# A nanobody against an archaeal acylphosphatase

A β-strand beside a charged helical surface poses a binder two chemical problems. The strand's backbone needs precisely aligned hydrogen-bond partners, while the helix's lysines and glutamates are costly to strip of water. The target here, an archaeal acylphosphatase, presented such a site to a nanobody. All structures and binding changes came from computational predictions, not measurements.

Target: MIRAHVIFEGKVQGVYFRAFVKKISDEMGINGWVKNLSDGNVEAVFEGEKDIVEKVIERCSTEHPRAIVRNTKISWEEPEHIIGFEIKY

Starting nanobody: QVQLVESGGGLVQTGGSLRLSCAASGRTFSTYVMGWFRQAPGKEREFVSSITGKGNIMFYANSVKGRFTISRDNAKNTVYLQMNSLKAEDTAVYYCAAADDYYFSGSDPRKADYWGQGTQVTVSS

Predicted complex (target, then binder):
């Protein structure tokens, strides 16, 4: 069980990116949340098995058909044992 | 065979900045996850930061996020660690490491394939 705090930088707002992040996370059984930041970037937290969390981050960074994720910045944190994956507003 | 050579270490005051470099020689640099680890006296070697081969995904230990920035220049086979807002607890020998892309995050020192010899960073008040 690990927790990743992630900033997705690029053209990531206004393209349904948070819904995409939730969809991938739900499909792969990863808990956490995602929200838009006032600077135009997207912030997320992912909790789960390390290899699966890393794969979710890779997919979110590369697979959205309209978003342009220029950089993805990840920090490891102590898990908070979040249940489910939600979009925060 | 890959050889890694760190540079840029030194003595700096609290609040100051340093930029570490790690020059790599040998095969395709862009296929390695590159990382920085550090070891203070009497402590275990700990993960600091890593960056994927393409340079678009970066990992940080919680203790350095917001202060340190990793980057790489694949044309120069070099990875960098920009260290800002340095604190006494950042004092350590800093090691460059390279891991096969098999280990995406590069955060496990036991999975590193190659290590540099280290560069000393000393932060004094």
């Amino acid at each position: 069980m690990i927790r990743a705090h992630v900033i997705f930088e690029g053209k990531v707002q206004g393209v349904y990116f948070r819904a995409f992040v939730k969809k991938i996370s739900d499909e792969m059984g990863i808990n956490g949340w995602v929200k838009n930041l006032s600077d135009g970037n997207v912030e997320a937290v992912f909790e789960g098995e390390k290899d699966i969390v890393e794969k979710v981050i890779e997919r979110c960074s590369t697979e959205h058909p309209r978003a342009i994720v220029r950089n993805t910045k990840i920090s490891w944190e102590e898990p908070e044992h979040i249940i489910g994956f939600e979009i925060k507003y | 065979q890959v050889q890694l050579v760190e540079s840029g270490g030194g003595l700096v005051q609290t609040g100051g900045s340093l930029r570490l470099s790690c020059a790599a020689s040998g095969r395709t640099f862009s296929t390695y996850v590159m990382g920085w680890f550090r070891q203070a006296p009497g402590k275990e070697r700990e993960f600091v930061s890593s960056i994927t081969g393409k340079g678009n995904i970066m990992f940080y230990a919680n203790s350095v996020k917001g202060r340190f920035t990793i980057s790489r220049d694949n044309a120069k086979n070099t990875v960098y660690l920009q260290m800002n807002s340095l604190k006494a607890e950042d004092t350590a020998v800093y090691y460059c490491a390279a891991a096969d892309d098999y280990y995406f995050s590069g955060s496990d020192p036991r999975k590193a394939d190659y290590w540099g010899q280290g560069t000393q960073v000393t932060v004094s008040s």

Residues are numbered sequentially along each chain, not by an antibody scheme. Initially, the binder's Asn56, Met58 (both CDR2) and framework Tyr60 made backbone hydrogen bonds with target Thr72 and Ile74, and its Lys65 formed a salt bridge with Glu77. CDR3 met the target's helical Lys50 and Glu54. Each mutant was compared with its parent, the best design up to then.

## Phe104Tyr and Ser105Arg

The Phe104Tyr and Ser105Arg changes were predicted to be about neutral for binding. In CDR3, Phe104 had packed against target Glu54, whereas tyrosine found no stable contact. Arg105 traded serine's hydrogen bond to Glu54 for packing there and a salt bridge with Glu58, but approached the like-charged Lys55. Gains and losses may have cancelled, and the parent stayed.

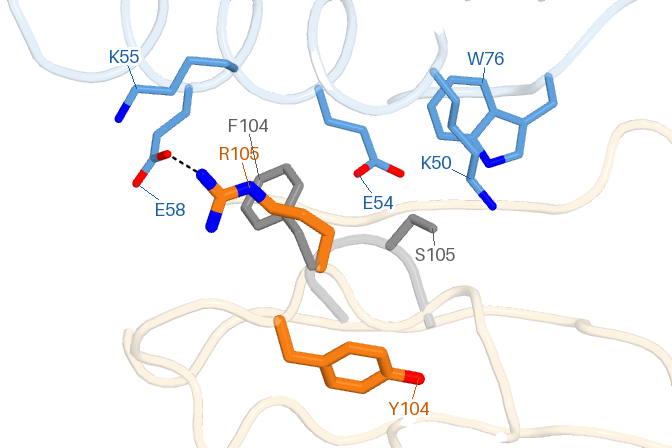
Phe104Tyr and Ser105Arg near target Glu54, Lys55 and Glu58, with old side chains gray, new ones orange and target residues blue. Throughout, dashed lines are the polar contacts of just the one model drawn; some don't hold up in repeat predictions, and the text doesn't count them.

## Phe104Leu and Ser105Thr

Upon Phe104Leu and Ser105Thr, the modelled complex formed less readily. Both original residues had touched target Glu54. The mutant could not be placed reliably, so neither change could be singled out.

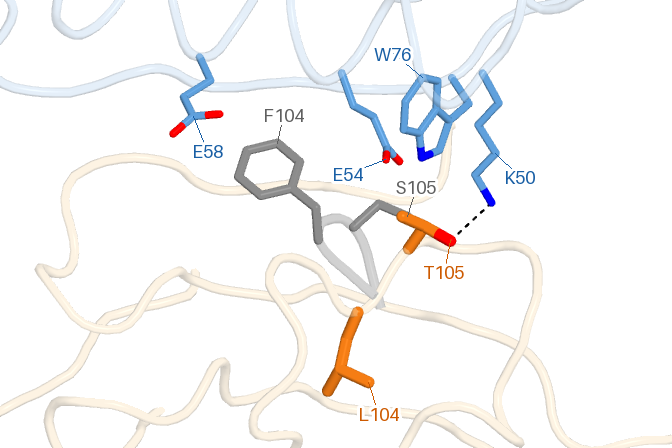
Phe104Leu and Ser105Thr near target Glu54 and Glu58.

## Asn56Arg, Met58Ile and Ser107Asn

Asn56Arg, Met58Ile and Ser107Asn in the binder weakened predicted binding. Positions 56 and 58 had paired with the target strand, and Ser107 had hydrogen-bonded to Lys50. Both parts of the interface were altered, and no dependable arrangement emerged to separate the effects.

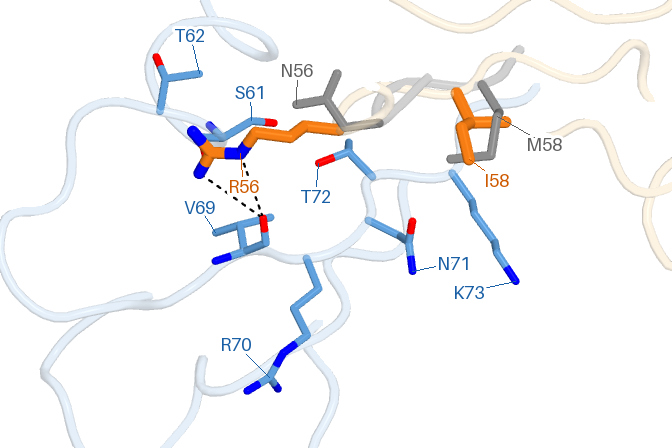
Asn56Arg and Met58Ile beside target Asn71, Thr72 and Lys73.

## Asp101Ala and Arg110Ser

Asp101Ala with Arg110Ser improved predicted affinity, and this mutant became the parent. Neither CDR3 position touched the target steadily before or after, so direct contacts did not explain the gain. Removing these charges may have altered the loop's shape.

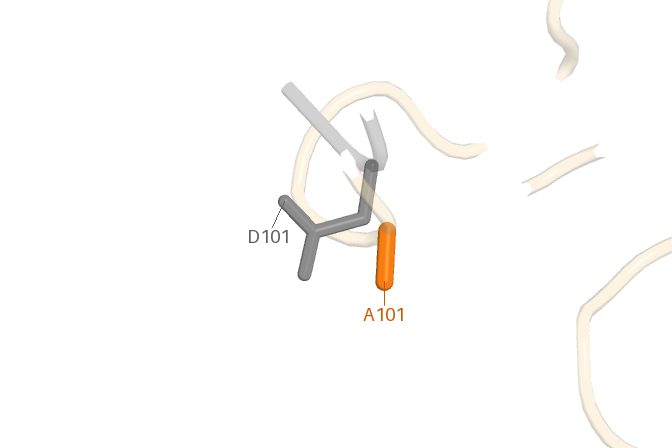
Asp101Ala, with no target residue close enough to draw.

## Met58Leu and Phe104Tyr

With Met58Leu and Phe104Tyr, computed affinity fell below the parent's. Leu58 kept methionine's backbone bonds and its packing on target Asn71. Phe104 had lain against Glu54 and Glu58 in this parent, but tyrosine again failed to settle on the target, making it the likelier cause. The parent was retained.

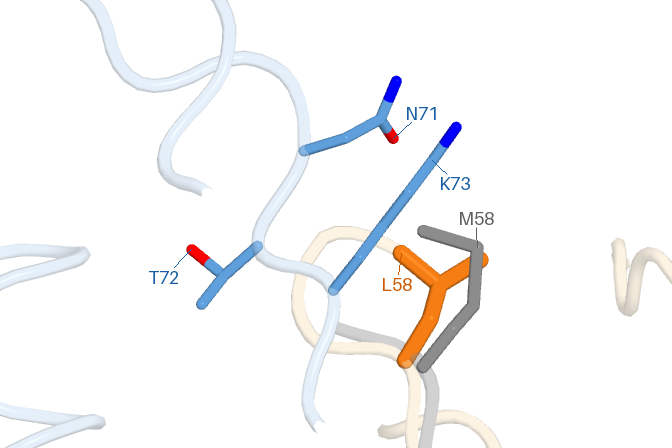
Met58Leu beside target Asn71, Thr72 and Lys73.

## Phe59Asn, Phe104Arg and Ser105Lys

The Phe59Asn, Phe104Arg and Ser105Lys changes hurt predicted binding badly, leaving no trustworthy model of the complex. CDR2's Phe59 had covered target Ile74 and Trp76, a greasy patch poorly suited to asparagine. Positive charges at 104 and 105, which had faced the helix's glutamates, did not rescue the combination.

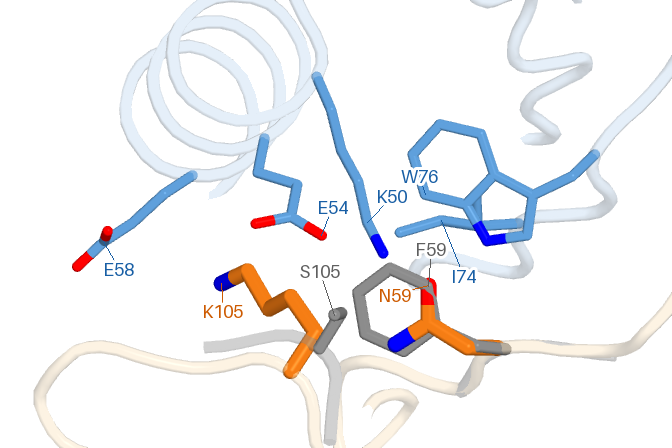
Phe59Asn and Ser105Lys near target Glu54, Ile74 and Trp76.

## Asn56Ser and Ile57Thr

After Asn56Ser and Ile57Thr, the complex was predicted to form far less readily, and its geometry was uncertain. Asn56 had bonded to the backbone of target Thr72 while Ile57 packed against that residue. Backbone bonds can survive substitution, but smaller side chains may have supported the pairing less well.

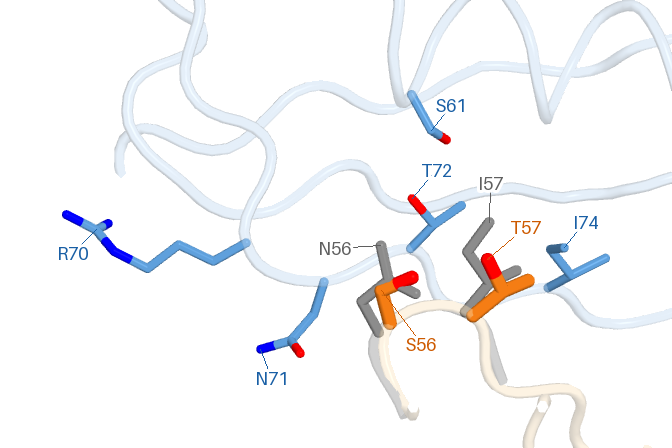
Asn56Ser and Ile57Thr near target Asn71, Thr72 and Ile74.

## Ile57Leu, Ser105Asn and Ser107Gly

Together, Ile57Leu, Ser105Asn and Ser107Gly weakened modelled binding. Leu57 still packed on target Thr72 and also reached Ile74. However, position 105 switched its hydrogen bond from Glu54 to Asp51, and Gly107, lacking a hydroxyl, lost the bond to Lys50. The polar losses plausibly outweighed the added packing, and the parent stood.

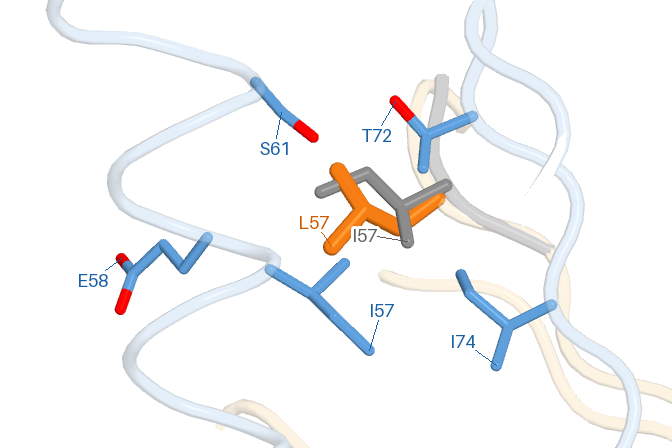
The binder's Ile57Leu near target Thr72 and Ile74.

## Thr31Ser and Phe104Leu

Thr31Ser with Phe104Leu greatly improved predicted affinity, and both were carried forward. Position 31, in CDR1, had no steady target contact either way. Leu104 packed on target Glu54 and Glu58 as phenylalanine had, perhaps fitting their methylene groups better, though the contacts did not establish which change mattered. Leucine's earlier poor showing had come with Ser105Thr and a different parent.

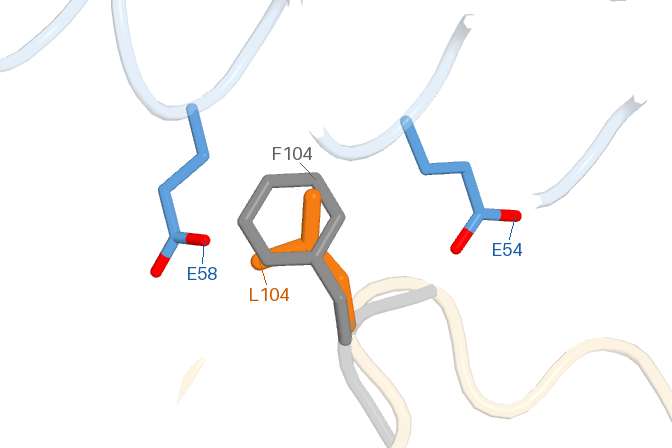
Phe104Leu against target Glu54 and Glu58.

## Gly55Tyr and Phe59Asn

Gly55Tyr and Phe59Asn sharply lowered expected affinity relative to the new parent, and no reliable placement was found. CDR2's Gly55 had only grazed target Asn71. Tyrosine might have strained the loop there, while asparagine again removed the ring that had covered Ile74 and Trp76.

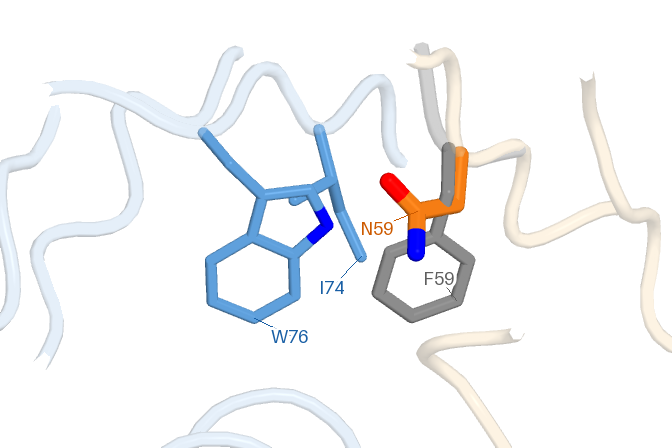
Phe59Asn beside target Ile74 and Trp76.

## Asn56Ser, Ile57Ser and Met58Thr

The Asn56Ser, Ile57Ser and Met58Thr changes were very damaging to predicted binding. This stretch had paired with the target strand, with Ile57 resting on Thr72 and Met58 on Asn71 and Lys73. Short polar side chains would bury less surface, a possible explanation, though the mutant's position was unresolved.

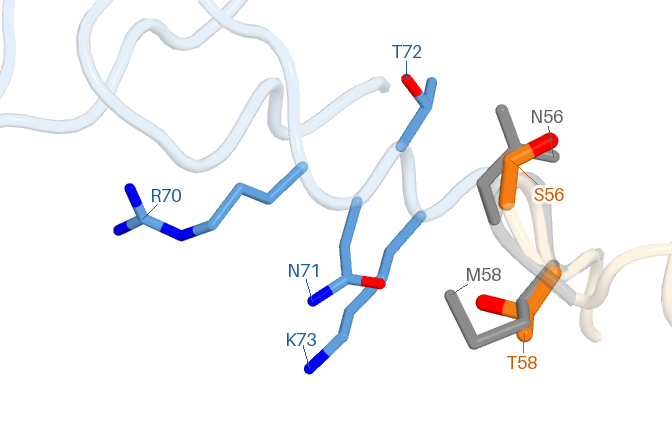
Asn56Ser and Met58Thr near target Asn71, Thr72 and Lys73, with the mutant laid onto the parent's pose.

## Leu104Phe, Ser107Thr and Ser110Arg

Upon Leu104Phe, Ser107Thr and Ser110Arg, the computed complex formed much less readily. Phe104 retained the packing on target Glu54 and Glu58, Thr107 kept the Lys50 bond and added packing on Trp76, and position 110 still had no steady contact. The contacts did not explain the drop, although the changes at 104 and 110 each undid part of an earlier improvement.

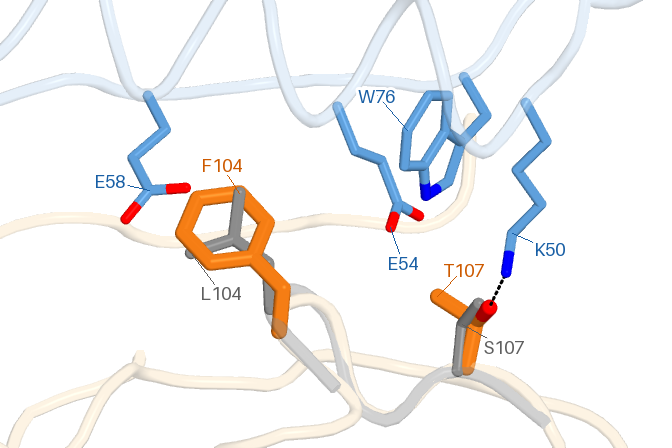
Leu104Phe and Ser107Thr near target Lys50, Glu54, Glu58 and Trp76.

## Thr52Asn, Tyr102Arg and Gly106Leu

Thr52Asn in CDR2, with Tyr102Arg and Gly106Leu in CDR3, strengthened predicted binding, giving a new parent. None of these positions contacted the target steadily, before or after. The binder's Phe59, however, gained packing on target Glu54, suggesting an indirect adjustment of the loops.

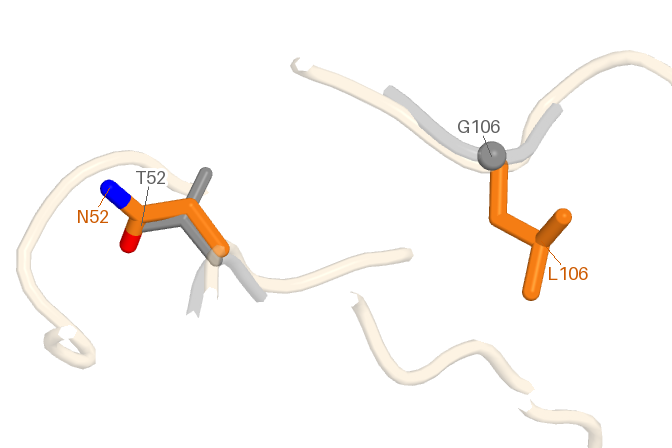
Thr52Asn and Gly106Leu, with no target residue near enough to draw.

## Asn56Phe, Ile57Asn and Ser107Gly

Asn56Phe, Ile57Asn and Ser107Gly weakened predicted affinity severely, and the mutant had no convincing bound arrangement. The changes altered both residues that had met target Thr72 and removed the hydroxyl that had bonded to Lys50. Any of them could have contributed.

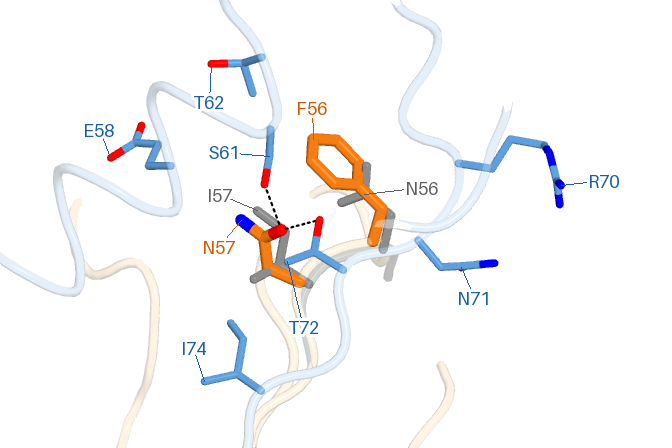
Asn56Phe and Ile57Asn near target Asn71, Thr72 and Ile74.

## Met58Leu and Phe59Leu

With Met58Leu and Phe59Leu, modelled affinity fell far below the parent's. Leu58 kept the backbone bonds but lost target Asn71. Leu59 held Ile74 and Trp76 and gained Ser75, but lost Glu54. Despite new hydrogen bonds elsewhere, the binder's Ile57 left Thr72 and its Tyr60 lost a backbone bond to Trp76. Hydrophobicity alone apparently did not preserve the fit.

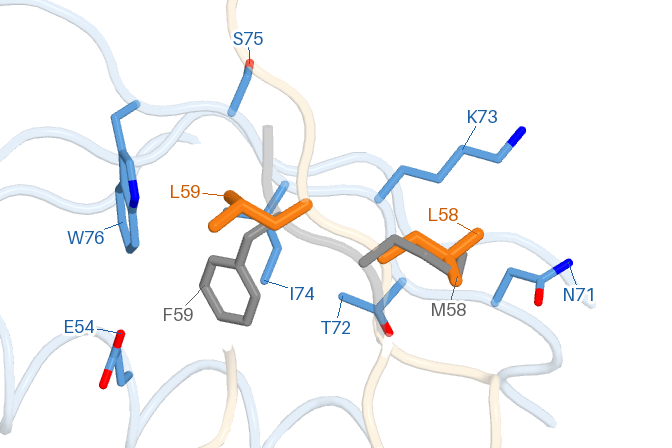
Met58Leu and Phe59Leu near target Glu54, Asn71, Ile74 and Trp76.

## Leu104Phe, Ser105Pro and Ser107His

The Leu104Phe, Ser105Pro and Ser107His changes hurt predicted binding greatly. Phe104 lost steady target contact, Pro105 merely brushed Glu54 without serine's hydrogen bond, and His107 turned from Lys50 to Trp76. The binder's Phe59 also lost Glu54, and Tyr60 its backbone bond to Trp76. CDR3 seemed to have released the helix, and the parent was kept.

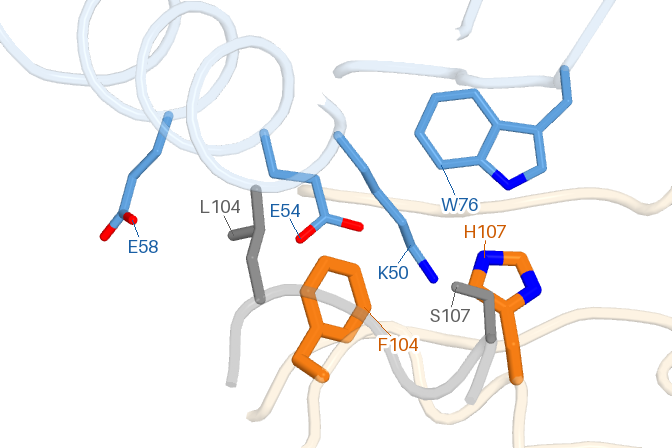
Leu104Phe and Ser107His near target Lys50, Glu54, Glu58 and Trp76.

## The final design and what the target wants

The best design carried Thr31Ser, Thr52Asn, Asp101Ala, Tyr102Arg, Phe104Leu, Gly106Leu and Arg110Ser. It was predicted to bind far better than the start, with a confidently modelled interface.

Final nanobody: QVQLVESGGGLVQTGGSLRLSCAASGRTFSSYVMGWFRQAPGKEREFVSSINGKGNIMFYANSVKGRFTISRDNAKNTVYLQMNSLKAEDTAVYYCAAADARYLSLSDPSKADYWGQGTQVTVSS

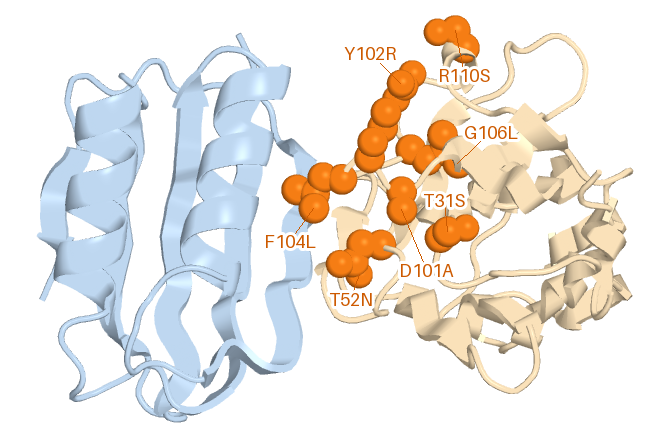
The final complex, with the target pale blue, the binder pale orange and side chains differing from the start as orange spheres.

Along the target strand, the predictions favored backbone pairing through binder Asn56, Met58 and Tyr60, supported by hydrophobic Ile57, the long Met58 side chain and aromatic Phe59 over target Ile74 and Trp76. Framework Phe47 also packed on Trp76, and Lys65 supplied a positive partner for Glu77.

On the helix, they favored nonpolar Leu104 against target Glu54 and Glu58, with small hydroxyl side chains, Ser105 and Ser107, bonding to Glu54 and Lys50. The other retained changes lay outside direct contact, so the surrounding loops appeared worth exploring.

Because changes always came in groups, these preferences remained inferences. The predictions argued against small polar residues at binder positions 57 to 59, tyrosine at 104 and replacing either serine, and they showed no net gain from aiming positive charges at 104 or 105 toward the target's glutamates.